# An antibody against a tautomerase family protein, mutation by mutation

The target, a tautomerase family protein from Alphaproteobacteria: MKRTKDCVFIQITLNAGRSVEQKKQFYAEVAGSLHRRLGVRMEDVFINLVEVPKENWSFGNGDAQYAAP

The starting antibody Fv: VH: QVQLPESGPRLVKPSETLSLTCSVSGESIGSPAPWWTWIRQHPGKGLEWIGNILDETVKYYSPSLKTRLTISIDTSKNQFYLRLNSATAADTAVYYCARFRFRIVGPGDFYFIMDVWGQGTTVTVSS VL: DIVMTQSPLSLPVTPGEPASISCRSSQSLLLDEDEASLDWYLQKPGQSPQLLIYLVSIRFSGVPDRFSGSGSGTYFTLKISRVEAEDVGVYYCMQNLQIPYTFGQGTKVEIK

This is the structural model for those sequences.
């Protein structure tokens, strides 16, 4: 990590299971979108990916909407 | 409506470079989310993925073509390109460009789909 | 490389009859317990391919509900509940889990 004062740190929560290749495309998608839309340099985009099982989500009402019946 | 017409020479001699252009209309090639794709279809056979490009710095190539292949993009012309060096008869195919689009398919879930295809252009590699 | 194998390669049908196409991958396409990285395309005569179903079972916009997809792991099925004349063409399965992305050989559906 060479430049910290200009860095954009993004922590993204995803469901586990995507392949390494799909994650690489996802990182490129995020960094590329920031570059194209906002002019952020690609090398200044730092992504921490946090993978979770689906039951770790609650989308309101105290429910686990992804949990199996 | 997004359209992806392909263009370029229909006949290429062996050992020459196959060069094609995909002209994107109906959206900016620099739109968020899309990757631009080349795919080919050999005579009487199925489809073969060639490669993807997001921008001039992020590209993925089929390993079998990688040593001969260049995919490039020109956002000012709204075009992306295919160059395949050292063409052989095995490169005879219909060439398609396509949009490989990022989608959120649920909270914490994403996927990529080829949702728009060009009409295809036939390239014959023959002496 | 992940090899995609379709069966049958040719499928003559009578309009109004159901049709079923299978696709097998040489490796698991699972993303998680519920999802796999498997798509279906239709190439109608004289046209380019068009997306039909993605993530095994999700119909793309404008695709009629007579089309359905199912399967998991390494074995997948596309079903047409009642074939119509406009459904003729070549059907391809595709994995986009890892590079190189690969297609099945195609299944030609035609009216007999």
């Amino acid at each position: 990590m060479k430049r910290t004062k200009d860095c954009v740190f993004i922590q993204i929560t995803l469901n586990a299971g995507r392949s390494v290749e799909q994650k690489k495309q996802f990182y490129a998608e995020v960094a590329g979108s920031l570059h194209r839309r906002l002019g952020v340099r690609m090398e200044d985009v730092f992504i921490n990916l946090v993978e979770v099982p689906k039951e770790n989500w609650s989308f309101g009402n105290g429910d686990a909407q992804y949990a199996a019946p | 409506q997004v359209q992806l017409p392909e263009s370029g020479p229909r006949l290429v001699k062996p050992s020459e470079t196959l060069s094609l252009t995909c002209s994107v209309s109906g959206e900016s090639i620099g739109s968020p989310a899309p990757w631009w794709t080349w795919i080919r279809q050999h005579p009487g056979k199925g489809l073969e993925w060639i490669g993807n490009i997001l921008d001039e710095t992020v590209k993925y190539y089929s390993p079998s073509l990688k040593t001969r292949l260049t995919i490039s993009i020109d956002t000012s012309k709204n075009q992306f390109y295919l160059r395949l060096n050292s063409a052989t008869a095995a490169d005879t195919a219909v060439y398609y460009c396509a949009r490989f689009r990022f989608r959120i398919v649920g909270p914490g879930d994403f996927y990529f789909i080829m949702d728009v295809w060009g009409q295809g252009t036939t390239v014959t590699v023959s002496s | 490389d992940i090899v995609m194998t379709q069966s049958p390669l040719s499928l003559p049908v009578t309009p109004g009859e159901p049709a079923s196409i299978s696709c097998r991958s040489s490796q698991s396409l699972l993303l998680d317990e519920d999802e796999a990285s498997l798509d279906w395309y239709l190439q109608k005569p004289g046209q380019s391919p068009q997306l039909l179903i993605y993530l095994v079972s999700i119909r793309f916009s404008g695709v009629p509900d007579r089309f359905s997809g199912s399967g998991s792991g390494t074995y997948f099925t596309l079903k047409i509940s009642r074939v119509e004349a406009e459904d003729v063409g070549v059907y391809y399965c595709m994995q986009n889990l890892q590079i190189p992305y690969t297609f099945g050989q195609g299944t030609k559906v035609e009216i007999k």

Residues are numbered sequentially along each chain, not by an antibody scheme. All structures and outcomes here come from computer prediction, with no assay behind them.

The site centres on a target helix running through E21, Q25, E29 and R36. Beside it lie a strand and loop carrying L14, N15 and R18, with K54, F59 and Y66 nearby. CDR-H1 and CDR-H2 lie along the helix, CDR-H3 reaches across to the strand, and the light chain covers the region around R18 and Q22.

## The tip of CDR-H3

What happens with heavy-chain P107V/D109P and light-chain D34V? The variant is predicted to diminish binding and is dropped. P107 had hydrogen-bonded through its backbone to target N15 and Y66 and rested against F59 and Y66. D109 had hydrogen-bonded to N15 and formed salt bridges with R18 and K54, while D34 had no stable contact. The variant cannot be placed reliably, but proline offers neither aspartate's charge nor its hydrogen bonding, a plausible cost.

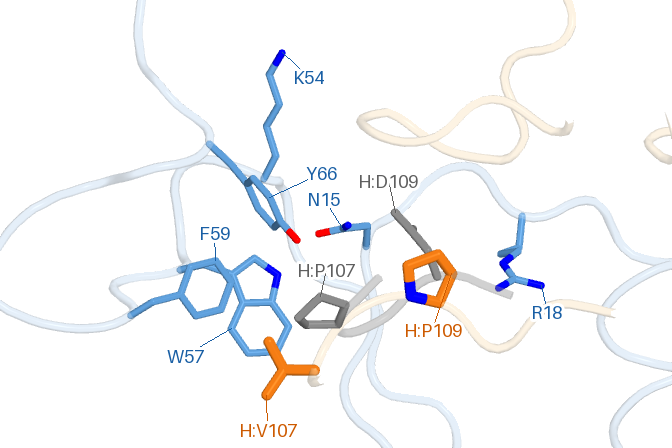
Heavy-chain P107V/D109P near target N15, R18, K54, F59 and Y66, with old side chains gray, new ones orange and target residues blue. In every panel, a dashed line is a polar contact in that particular model; the text follows the consensus of the predictions, so the two can differ.

How about heavy-chain P107K/F112Y? Predicted binding falls, so the starting design stays. Lysine puts a flexible, charged chain where a rigid ring met target F59 and Y66, and tyrosine adds a hydroxyl to the ring that lay against Q25. With no dependable pose, the blame cannot be divided.

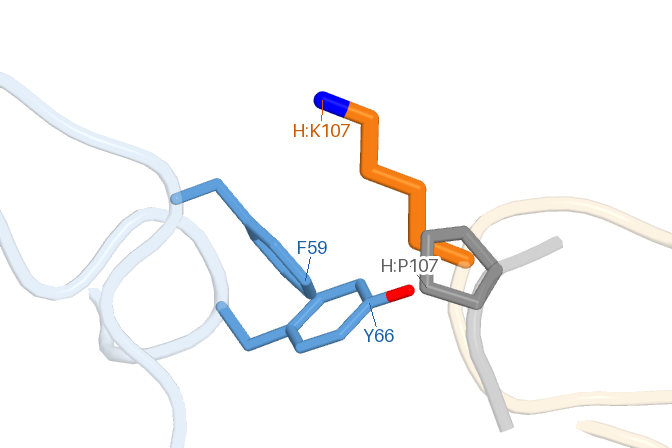
Heavy-chain P107K with target F59 and Y66.

## CDR-H1 and the edges of the site

Do heavy-chain S31A and light-chain I99N matter? Predicted binding is essentially unchanged, and neither is kept. S31 had a backbone hydrogen bond to target R36, and I99 both packed against E21 and bonded to it through the backbone. Their replacements only graze those residues, which suggests that these contacts contribute little here.

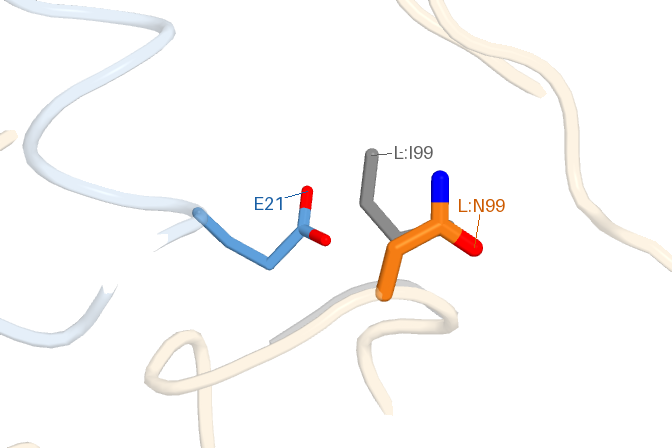
Light-chain I99N with target E21.

What about heavy-chain A33R with light-chain E35W? This pair is also predicted to leave binding about level and is set aside. A33's backbone hydrogen bond to target E29 gives way to an arginine near the like-charged R36. E35's salt bridge with target R18 gives way to a tryptophan that just brushes K54. Both look unfavorable, so the contacts do not explain the tolerance.

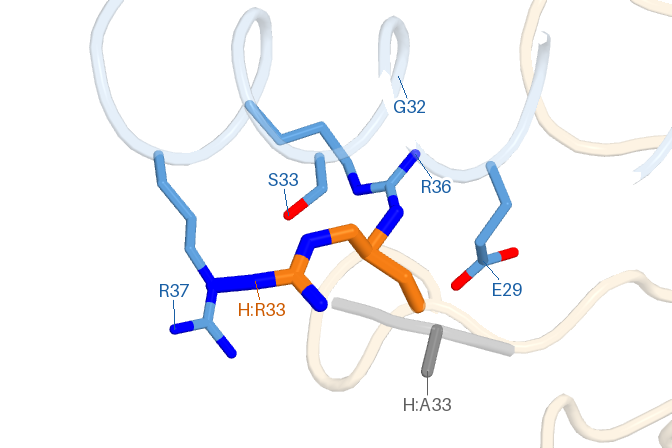
Heavy-chain A33R among target E29, G32, S33, R36 and R37.

Where does heavy-chain A33P/G106R lead? It is predicted to boost binding and becomes the best design so far. P33 packs against target E29 in place of the backbone hydrogen bond, and it may stiffen CDR-H1. G106 hardly reached target Y66, whereas arginine lies against that ring, despite coming close to the positive K54. Either new contact could account for the gain.

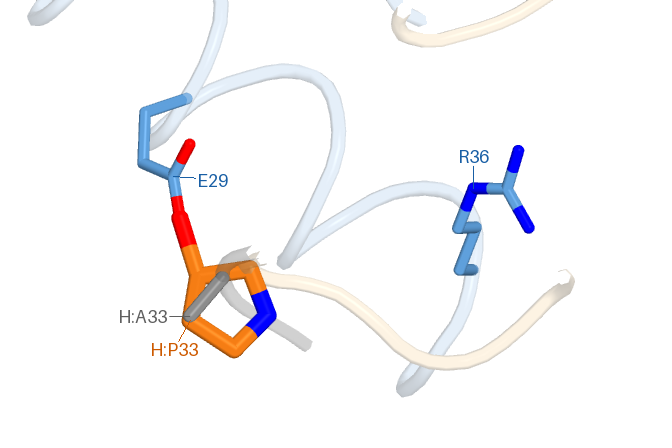
Heavy-chain A33P with target E29 and R36.

## CDR-H3 between helix and strand

What does heavy-chain G30W/P107N/F110E do? Predicted binding drops sharply, no reliable pose emerges, and the variant is discarded. G30 had a backbone hydrogen bond to target R36, and P107 sat against N15, F59 and Y66. F110 had nestled among L14, R18, Q22 and F26, its backbone bonding to R18. Putting a charge into that partly hydrophobic pocket is a likely cost, though it is not tested alone.

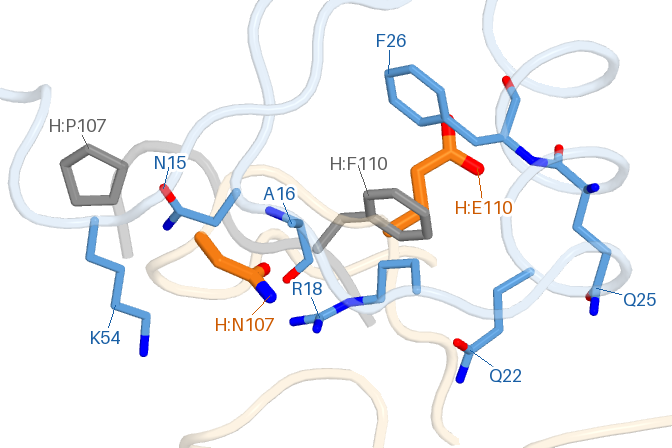
Heavy-chain F110E/P107N near target N15, R18, Q22 and F26, with the variant laid onto the earlier design's pose.

And heavy-chain L54F/F110P/Y111M? These are predicted to diminish binding and are not kept. L54 had packed against target A28, while Y111 only skimmed Q22. The new pose is uncertain, but proline can neither fill the space of F110's ring nor donate a backbone hydrogen bond, so that pocket is again a suspect.

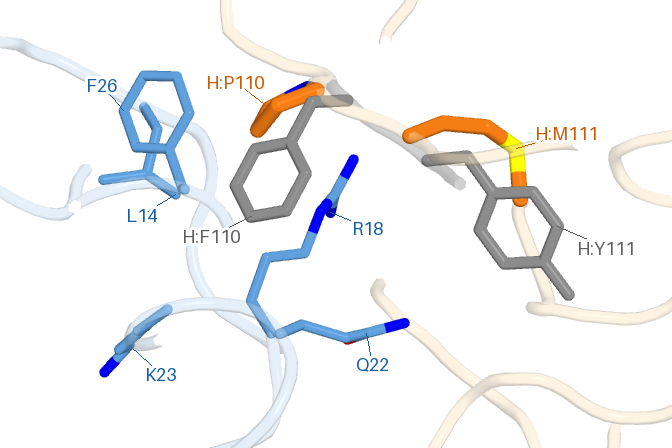
Heavy-chain F110P/Y111M with target L14, R18, Q22, K23 and F26.

How do heavy-chain G108Y and light-chain Y101T fare? The prediction is weaker binding, so both are dropped. Y108 preserves glycine's backbone-to-backbone hydrogen bond with target N15 and adds packing against L14, W57 and F59, but heavy-chain P107 loses its contact with F59. T101, much shorter than tyrosine, gives up the hydrogen bond to target Q25. The added packing apparently fails to repay those losses.

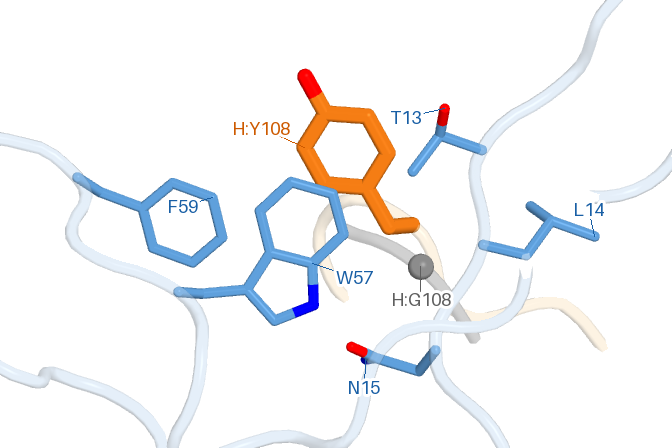
Heavy-chain G108Y with target T13, L14, N15, W57 and F59.

What comes of heavy-chain P32Y/R106M/D109T? Binding is predicted to weaken, and the best design so far stands. Y32 still packs against target R37, and M106 still packs against Y66 without placing a charge near K54. The clearest change is at 109, where threonine makes only glancing contact and loses aspartate's hydrogen bond to N15 and its salt bridges. This points to a need for the acid.

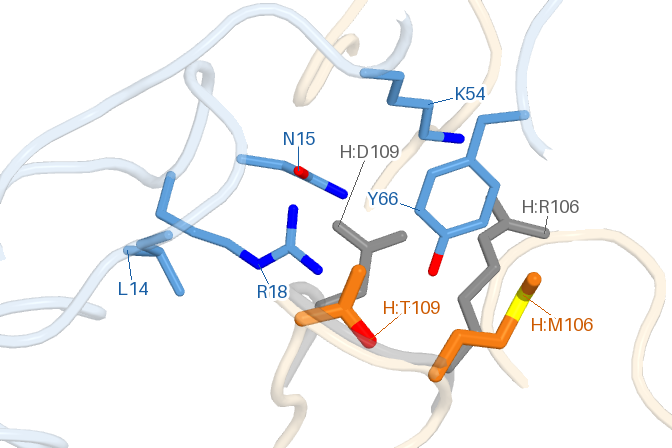
Heavy-chain D109T/R106M with target L14, N15, R18, K54 and Y66.

What if the heavy chain takes R106G/G108F? This variant is predicted to diminish binding, has no trustworthy pose, and is left behind. Returning to glycine removes the side chain that met target Y66, while phenylalanine adds bulk where G108 paired with the backbone of N15. Both aromatics tried at 108 appear in weaker variants, though neither appears alone.

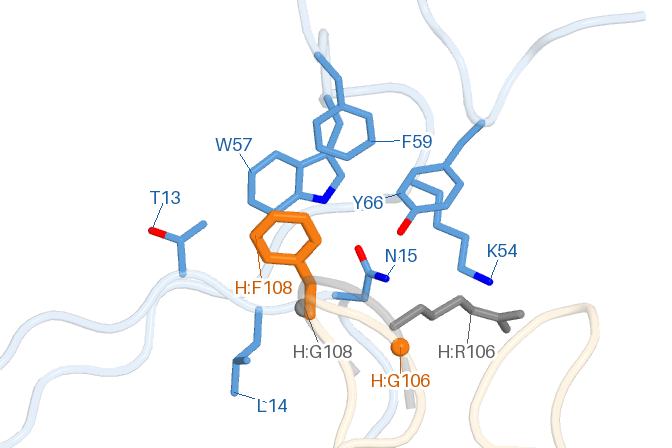
Heavy-chain G108F/R106G near target L14, N15, W57, F59 and Y66.

## Along the target helix

What follows from heavy-chain G30W with light-chain I99F? The pair is predicted to boost binding and is carried forward. W30 trades glycine's backbone hydrogen bond for packing against target H35 and R36, and heavy-chain L54 now reaches R36 too. Light-chain I99 scarcely touches target E21 in the best design so far, whereas F99 covers E21 and Q25. Flat rings can lie against long polar side chains, which may help at both ends of the helix. G30W's earlier showing therefore probably reflects the CDR-H3 mutations that accompanied it.

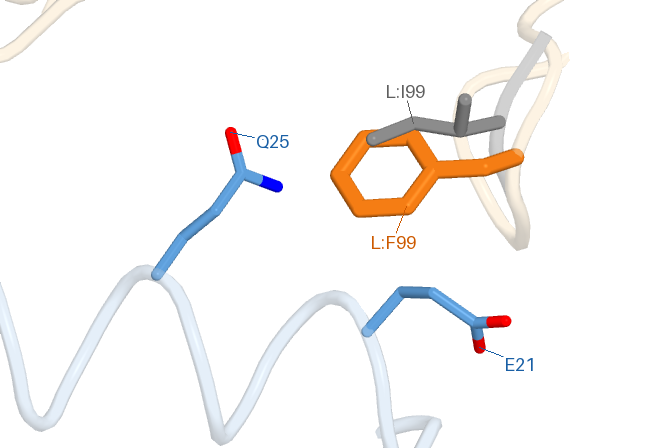
Light-chain I99F with target E21 and Q25.

How does the design respond to heavy-chain W35F/Y60F and light-chain D32G? Predicted binding rises, making this the best design so far. F35 stays against target Q25 but loses tryptophan's contact with A28 and hydrogen bond to E29. F60 extends its packing from Q25 to K24. Light-chain G32 gives up the salt bridge with target K54 and lightly touches A16 and G17.

Nearby, heavy-chain I29 gains a backbone hydrogen bond to target R36, P33 shifts from E29 to the target's G32 and R36, and L54 loses its packing on R36. The smaller ring at 35 may let CDR-H1 settle differently, but no single mutation can be credited.

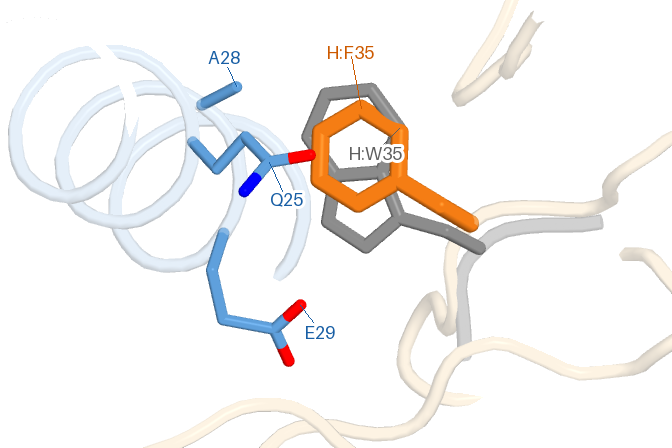
Heavy-chain W35F with target Q25, A28 and E29.

What is the effect of heavy-chain S31V and light-chain S37D? They are predicted to diminish binding greatly and are rejected. Position 31 stays marginal, grazing target R37 instead of R36. D37 retains serine's hydrogen bond to target Q22, and light-chain E35 gains a salt bridge with K54. However, heavy-chain I29 and W30 let go of R36, and P32 of R37, so a loosened CDR-H1 may contribute.

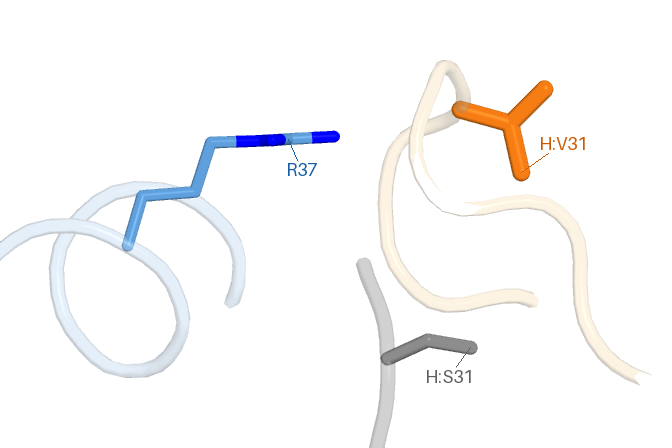
Heavy-chain S31V near target R37, with the old binder laid onto the new pose.

What about heavy-chain P32T/F100K alongside light-chain S37D? Predicted binding again falls steeply, and none is kept. T32 swaps packing against target R37 for a backbone hydrogen bond to R36, and K100 loses phenylalanine's faint contact with Q25. Heavy-chain P33 leaves the target's G32 and R36, and D109 no longer packs against N15.

As before, light-chain D37 bonds to target Q22 and E35 pairs with K54. Sharing S37D makes it the suspect in both variants, perhaps because it adds charge to an already acidic loop, though its own contact shows no problem.

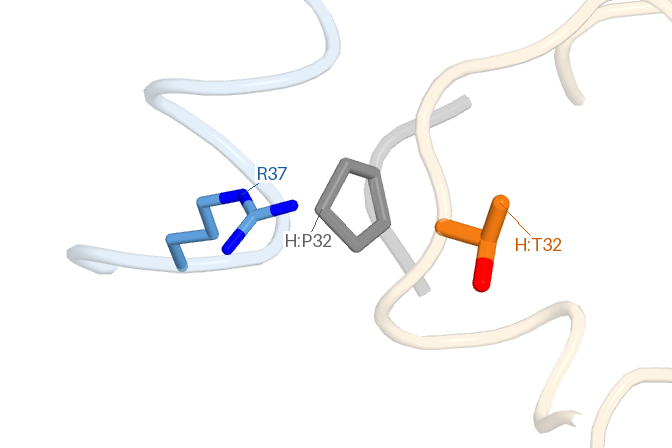
Heavy-chain P32T with target R37.

## Around target F26 and S19

Does heavy-chain F102L with light-chain L97Q change anything? It is predicted to diminish binding and is not adopted. L102 still packs against target F26 and E29, though with a smaller, non-aromatic surface. Q97 keeps the backbone hydrogen bond to target S19 but loses leucine's packing there. Either could loosen the fit.

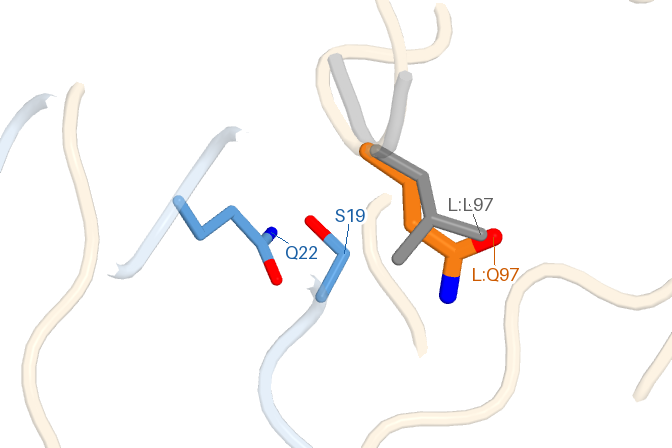
Light-chain L97Q with target S19 and Q22.

How do heavy-chain D55S/F102L and light-chain L31A compare? Weaker binding is predicted, so these too are dropped. Position 55 only brushes target R36 before and after, and L102 again meets F26 and E29. Light-chain A31 touches G17 and S19 as well as leucine's partner R18, but heavy-chain D109 loses its salt bridge with R18, and I29 its hydrogen bond to R36. F102L recurs in a weaker variant, hinting that the ring matters.

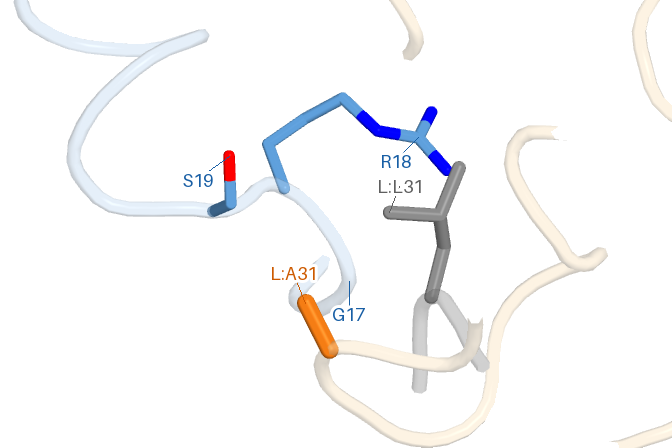
Light-chain L31A with target G17, R18 and S19, with the old binder laid onto the new pose.

## What this target wants

The overall best design carries heavy-chain G30W/A33P/W35F/Y60F/G106R and light-chain D32G/I99F. It is predicted to bind far better than the start, with a confidently modelled interface.

Its sequence: VH: QVQLPESGPRLVKPSETLSLTCSVSGESIWSPPPFWTWIRQHPGKGLEWIGNILDETVKFYSPSLKTRLTISIDTSKNQFYLRLNSATAADTAVYYCARFRFRIVRPGDFYFIMDVWGQGTTVTVSS VL: DIVMTQSPLSLPVTPGEPASISCRSSQSLLLGEDEASLDWYLQKPGQSPQLLIYLVSIRFSGVPDRFSGSGSGTYFTLKISRVEAEDVGVYYCMQNLQFPYTFGQGTKVEIK

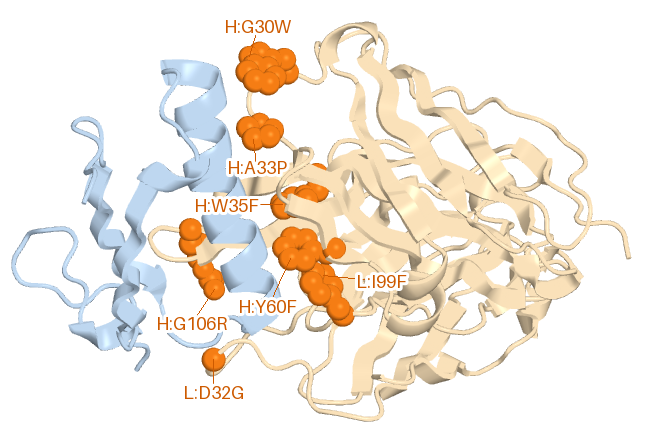
The whole final complex, with the target pale blue, the binder pale orange and side chains that differ from the start as orange spheres.

Since mutations come in groups, the preferences at single positions are inferences. The predictions favor keeping the heavy chain's CDR-H3 core: P107 against target F59 and Y66, a small G108 paired with N15, an acidic D109 engaging N15 and R18, and an aromatic F110 among L14, R18, Q22 and F26. Beside it, they favor a long side chain at heavy-chain 106 reaching Y66 and phenylalanine at 102 against F26.

Along the helix, the predictions favor rings: heavy-chain W30 and P33 near target R36, heavy-chain F35 and F60 at Q25, and light-chain F99 over E21 and Q25. Light-chain Y101 and a neutral S37 supply hydrogen bonds to Q25 and Q22, while L97 packs against S19.

The changes to avoid, by these predictions, are replacing heavy-chain P107, D109 or F110, adding bulk at heavy-chain 108, and placing an acid at light-chain 37. The salt bridges made by light-chain D32 and E35 appear more dispensable.